# Antibody Fv mutants against FDXACB1

The target was human ferredoxin-fold anticodon-binding domain-containing protein 1 (FDXACB1).

Target sequence: LYPPCYVHDVSFWIDQKKGFDELEFHTVARAVSQDTIISIQFLSRFQHPKTQQVSLCYRLTYQTCDKALTQQQVASMQSQFRKEIQQHLYVIPR

Starting Fv, numbered sequentially along each chain: VH: QVQLVQSGAEVKKPGATVKISCKVSGYTFDNYYMHWVQQAPGKGLEWMGRVDPENGETKYDPKFQGRVTITADTSTDTAYMELSSLRSEDTAVYYCARDYYPDISYWRYFDYWGQGTLVTVSS VL: DIVMTQSPDSLAVSLGERATINCKSSQSVLYFPDNKNYLAWYQQKPGQPPKLLIYYASTRESGVPDRFSGSGSGTDFTLTISSLQAEDVAVYYCQQYYRHPTFGQGTKLEQL

All structures and mutation effects described here were computed predictions, not measurements.

## The VL loops at target L23 and F42

The first mutant changed R to T at position 99 of VL, in CDR-L3, where the arginine rested against target L23. The mutation was expected to lower affinity, so the starting Fv remained the working design. Threonine still met L23, while VL Y98 gained contact with that leucine and a hydrogen bond to target E22. These contacts did not explain the decline.

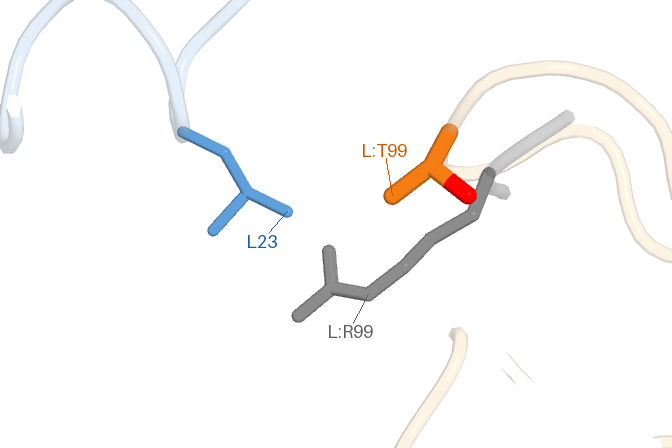
R to T at VL position 99 beside target L23, with the old side chain in gray, the new one in orange and the target in blue. Here and below, any dashes link polar atoms that lie close in one sampled model; the text counts only contacts that most of the models share.

The same arginine next to target L23 was then changed from R to S at position 99 of VL. With serine in place, the binder probably underperformed the working design in the prediction, and it was set aside. Serine only grazed L23. New contacts from VH Y33, VH W107 and VL Y31 to target K17, D21 and F20, respectively, brought no apparent benefit.

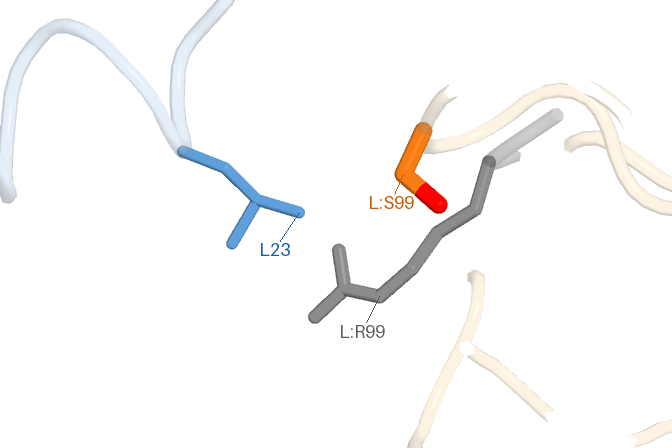
R to S at VL position 99, with target L23.

In CDR-L1, F to L at position 32 of VL replaced a ring that brushed target F42. Predicted affinity showed no real departure from the working design, and phenylalanine stayed. Leucine touched F42 just as lightly, which may explain why the exchange mattered little. Elsewhere, VH Y106 and VH R108 gained hydrogen bonds to the target backbone, while VL R99 lost its contact with target L23.

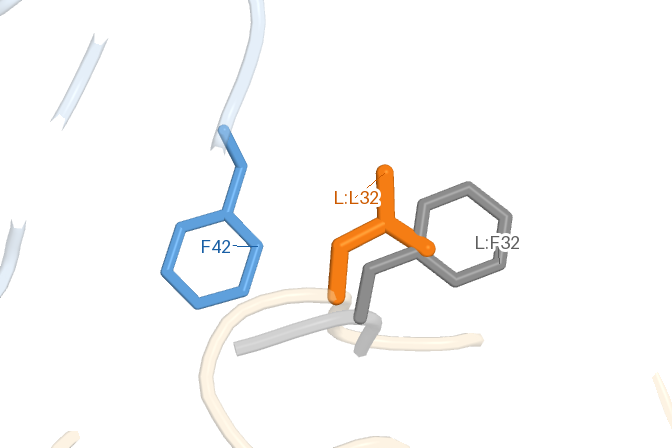
F to L at VL position 32, with target F42.

Back in CDR-L3, R to G at position 99 of VL removed the side chain lying against target L23. This was expected to raise affinity, and the mutant became the working design. Glycine hardly reached L23, but VH Y106 gained a backbone hydrogen bond with target F20, VH W107 bonded to target D21, and VL F32 settled against target F42. VH I104 lost contact with target V54. Since serine and threonine had not helped, the benefit may have come from glycine's backbone freedom more than from simply shortening the side chain.

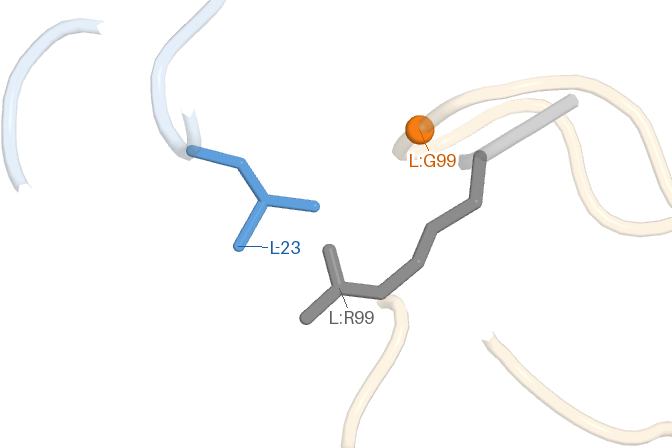
R to G at VL position 99, with target L23.

## The VH loops at target K17 and R45

E to Q at position 54 of VH neutralized a CDR-H2 residue that formed a salt bridge with target K17. With glutamine there, the binder was predicted to fall far short of the working design, and the mutation was dropped. The Fv could no longer be placed reliably on the target. Glutamine is close to glutamate in size, so the lost negative charge was the likely cause.

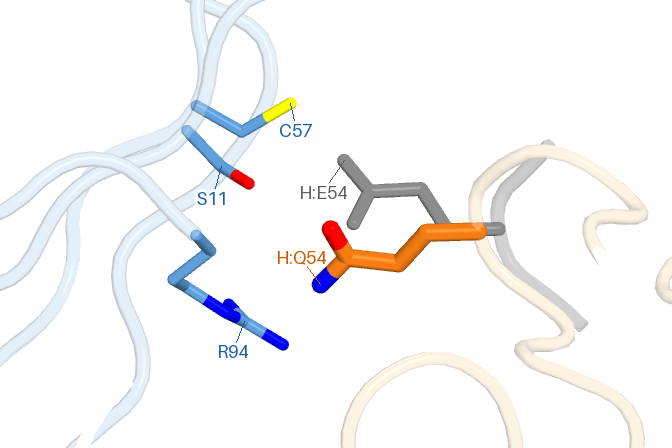
E to Q at VH position 54, with the old binder laid onto the new pose and target S11, C57 and R94 drawn.

In CDR-H1, N to D at position 31 of VH altered a residue in marginal contact with target K17. Predicted affinity improved over the working design, and the mutation was carried forward. The aspartate had no stable target contact of its own, but VH D103 formed a salt bridge with target R45, VH I104 regained target V54, and VL F32 reached target E22. Extra negative charge near the target's lysines may have helped at a distance.

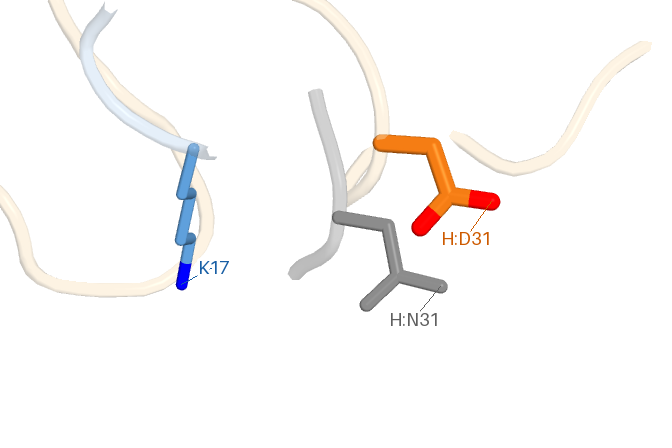
N to D at VH position 31, with target K17.

The next mutant combined N to S at position 55 and D to W at position 103, both in VH. The asparagine had no consistent partner, whereas the CDR-H3 aspartate paired with target R45. Together the mutations were expected to lower affinity sharply, and neither was kept. No dependable binding pose emerged. Trading a salt bridge for a bulky indole was a plausible cause, although neither mutation was tested alone.

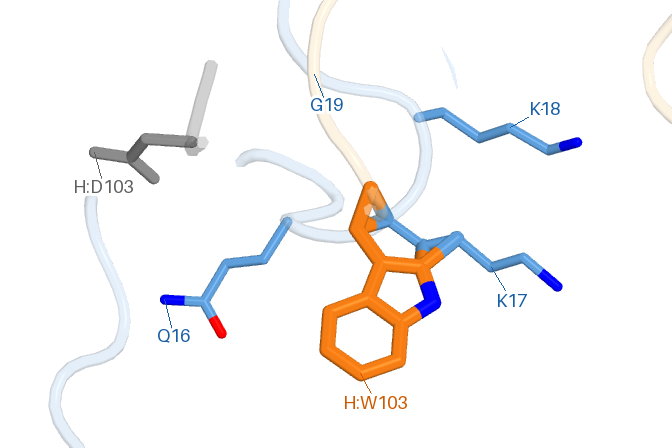
D to W at VH position 103, with the old binder laid onto the new pose and target Q16, K17, K18 and G19 drawn.

## The target's K17 to E22 stretch and its neighbors

F to R at position 32 and P to Y at position 33 were made together in VL. The phenylalanine had lain against target E22 and F42, and the proline against target F42 and L56. With both in place, the modelled binder appeared much weaker than the working design, which stayed unchanged. Arginine only skimmed E22 and F42, although tyrosine spread across target F20, E22, F42 and L56. VL Y31 and VL Y98 lost their hydrogen bonds to the target, and VH I104 lost contact with target I14. The larger ring or the loss of proline's rigidity may have shifted the Fv, but the arginine could also have been responsible.

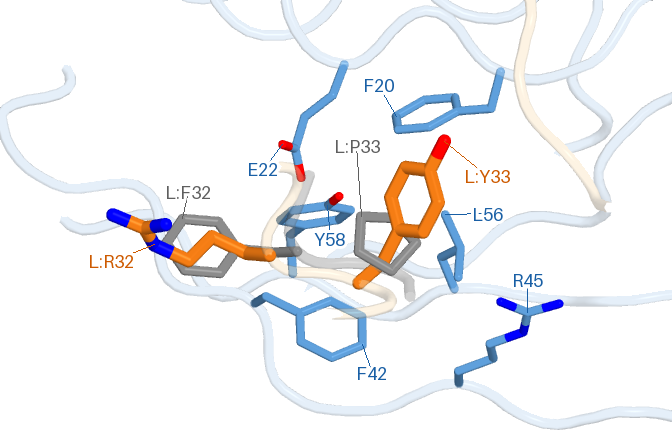
F to R at VL position 32 and P to Y at VL position 33, with target F20, E22, F42, R45, L56 and Y58.

Another VH mutant paired N to E at position 55 with Y to H at position 106. The asparagine lacked a steady contact, and the tyrosine lay along target G19, F20 and D21. Computed affinity stayed about level with the working design, so neither mutation was adopted. VH E55 and VH D52 formed salt bridges with target K18. The histidine stayed against target F20 and D21 and made hydrogen bonds with the backbone of target K18 and F20. However, VH D103 lost target R45 and VH I104 lost target V54, so gains and losses may have cancelled.

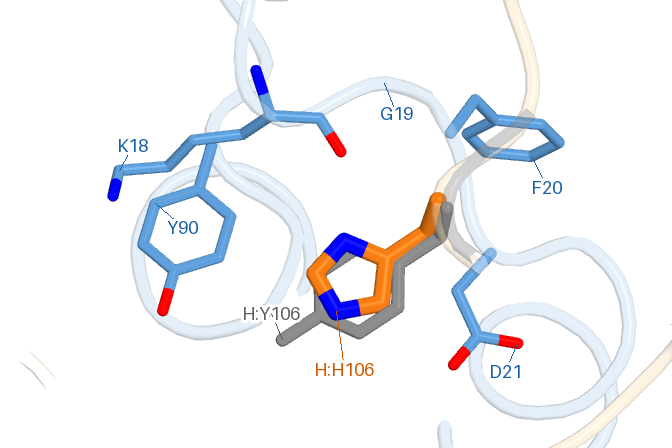
Y to H at VH position 106, with target K18, G19, F20, D21 and Y90.

In CDR-H3, R to L at position 108 of VH replaced a residue hydrogen-bonded to the backbone of target K18. The mutation was expected to reduce affinity greatly and was discarded. The pose was too uncertain for contacts to be assigned. A hydrophobic side chain may have been poorly suited to this polar spot, or may have altered the shape of the loop.

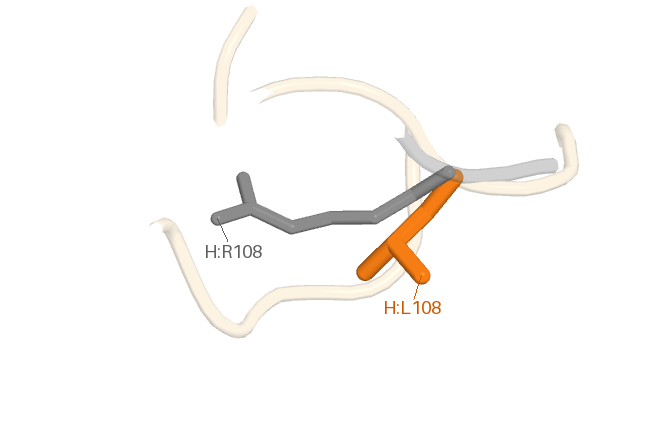
R to L at VH position 108, with the old binder laid onto the new pose and no target residue near enough to draw.

D to A at position 52 of VH removed a CDR-H2 carboxylate that only lightly touched target K17 in the working design, though the two had formed a salt bridge in the starting Fv. With alanine in place, the binder was predicted to underperform by a wide margin, and aspartate was retained. The mutant had no trustworthy pose. The acid probably contributed more than its light contact suggested, through attraction to the lysines or support of its own loop.

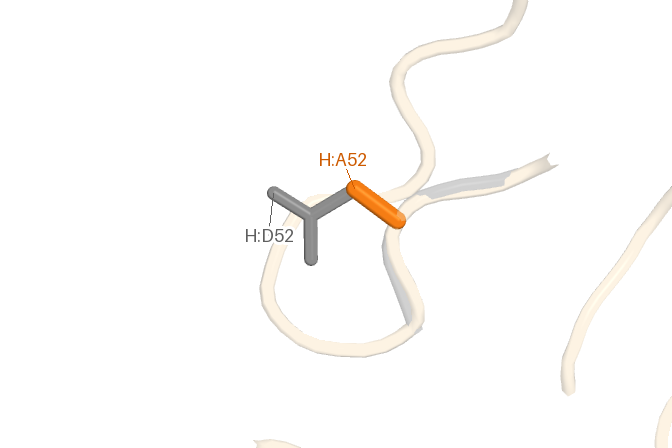
D to A at VH position 52, with the old binder laid onto the new pose and no target residue within drawing range.

N to D at position 55 of VH was then combined with F to H at position 32 of VL. The asparagine still had no regular partner, and the phenylalanine sat against target E22 and F42. Predicted affinity rose above that of the working design, and both mutations were carried forward. VH D55 formed a salt bridge with target K18, as did VH D52, and VH E57 gained a hydrogen bond to target Y90. VL H32 kept the old ring's packing and added hydrogen bonding to target E22, while VL Y31 closed against target F20. Both new residues seemed to complement their charged neighbors, and the credit could not be divided between them.

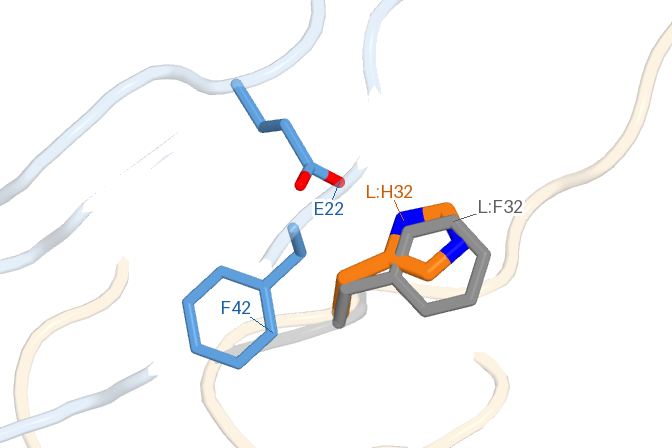
F to H at VL position 32, with target E22 and F42.

A further VH mutant carried E to F at position 57 and R to D at position 108. The glutamate had formed a salt bridge with target K18 and both touched and hydrogen-bonded target Y90. The arginine by now bonded to the backbone of target K17. The pair was expected to leave affinity roughly intact and was not adopted. Phenylalanine scarcely met K18 or Y90, aspartate found no lasting contact, and VH D52 lost its bridge to K18. The contacts did not explain this tolerance. Unlike leucine, aspartate kept position 108 polar, and its charge may have offset the acid removed at position 57.

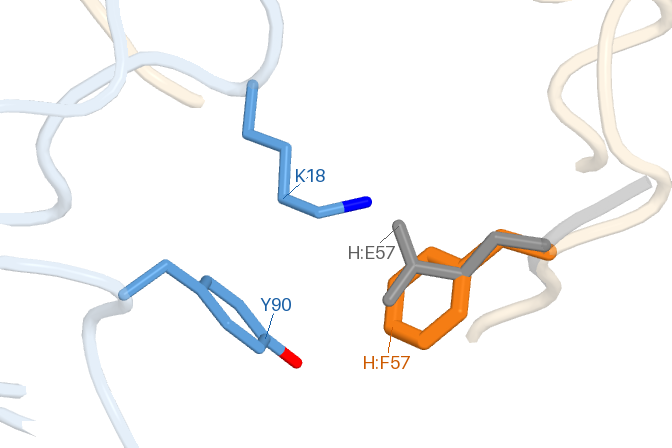
E to F at VH position 57, with target K18 and Y90.

S to N at position 105 of VH was tested with Q to V at position 27 of VL. The serine had brushed target K18, G19 and F20, and the glutamine had just reached target L23. With these in place, the binder appeared to match the working design in the prediction, and neither was kept. Asparagine made the same faint contacts, and valine made none that persisted. VH I104 lost its packing with target V54, and VH Y106 with target F20. Both mutated positions were probably peripheral.

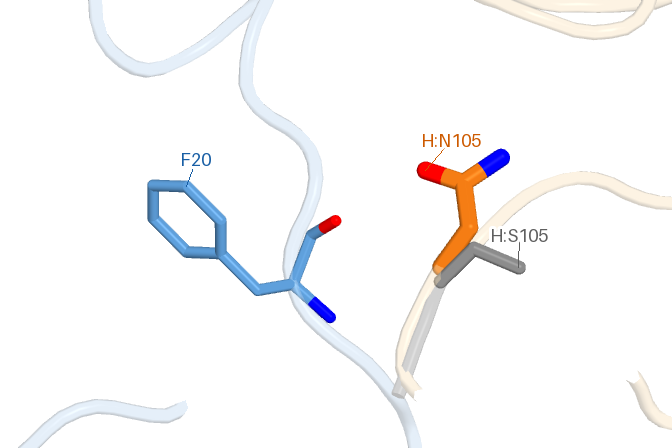
S to N at VH position 105, with target F20.

## The whole interface

The best design overall carried N to D at positions 31 and 55 of VH, F to H at position 32 of VL, and R to G at position 99 of VL. It was predicted to bind far better than the starting Fv, with a confidently modelled interface.

Final Fv: VH: QVQLVQSGAEVKKPGATVKISCKVSGYTFDDYYMHWVQQAPGKGLEWMGRVDPEDGETKYDPKFQGRVTITADTSTDTAYMELSSLRSEDTAVYYCARDYYPDISYWRYFDYWGQGTLVTVSS VL: DIVMTQSPDSLAVSLGERATINCKSSQSVLYHPDNKNYLAWYQQKPGQPPKLLIYYASTRESGVPDRFSGSGSGTDFTLTISSLQAEDVAVYYCQQYYGHPTFGQGTKLEQL

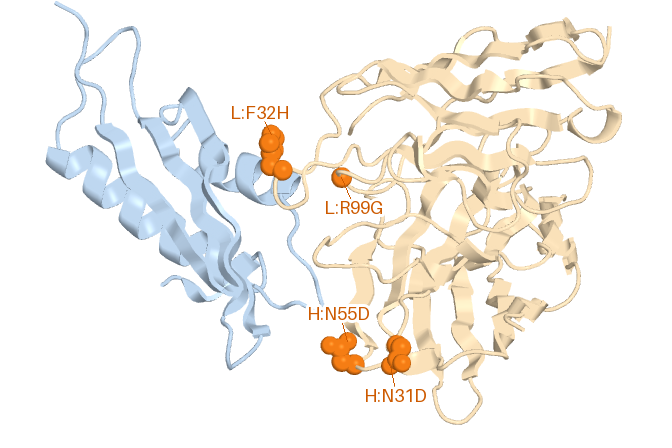
The whole final complex, with the target in pale blue, the binder in pale orange and side chains that differ from the start as orange spheres.

The predictions favored an acidic VH surface facing target K17 and K18. VH D52, E54, D55 and E57 supplied the salt bridges, and an acid at VH position 31 helped without steady contact. In CDR-H3, the favored design paired VH D103 with target R45 and set hydrophobic VH I104 against target I14 and V54. Aromatic VH Y106 lay along target G19 to D21, and VH I104 and Y106 both made backbone hydrogen bonds with target F20.

In VL, the predictions favored a design with a hydrogen-bonding ring at position 32 beside target E22, proline at position 33 against target F20, F42 and L56, and glycine at position 99, with VL Y31 and Y98 also meeting target E22. They disfavored neutralizing VH position 52 or 54, leucine at VH position 108, and threonine or probably serine at VL position 99. Large aromatics at VH position 103 or VL position 33 also looked best avoided, although each was tested only alongside another mutation.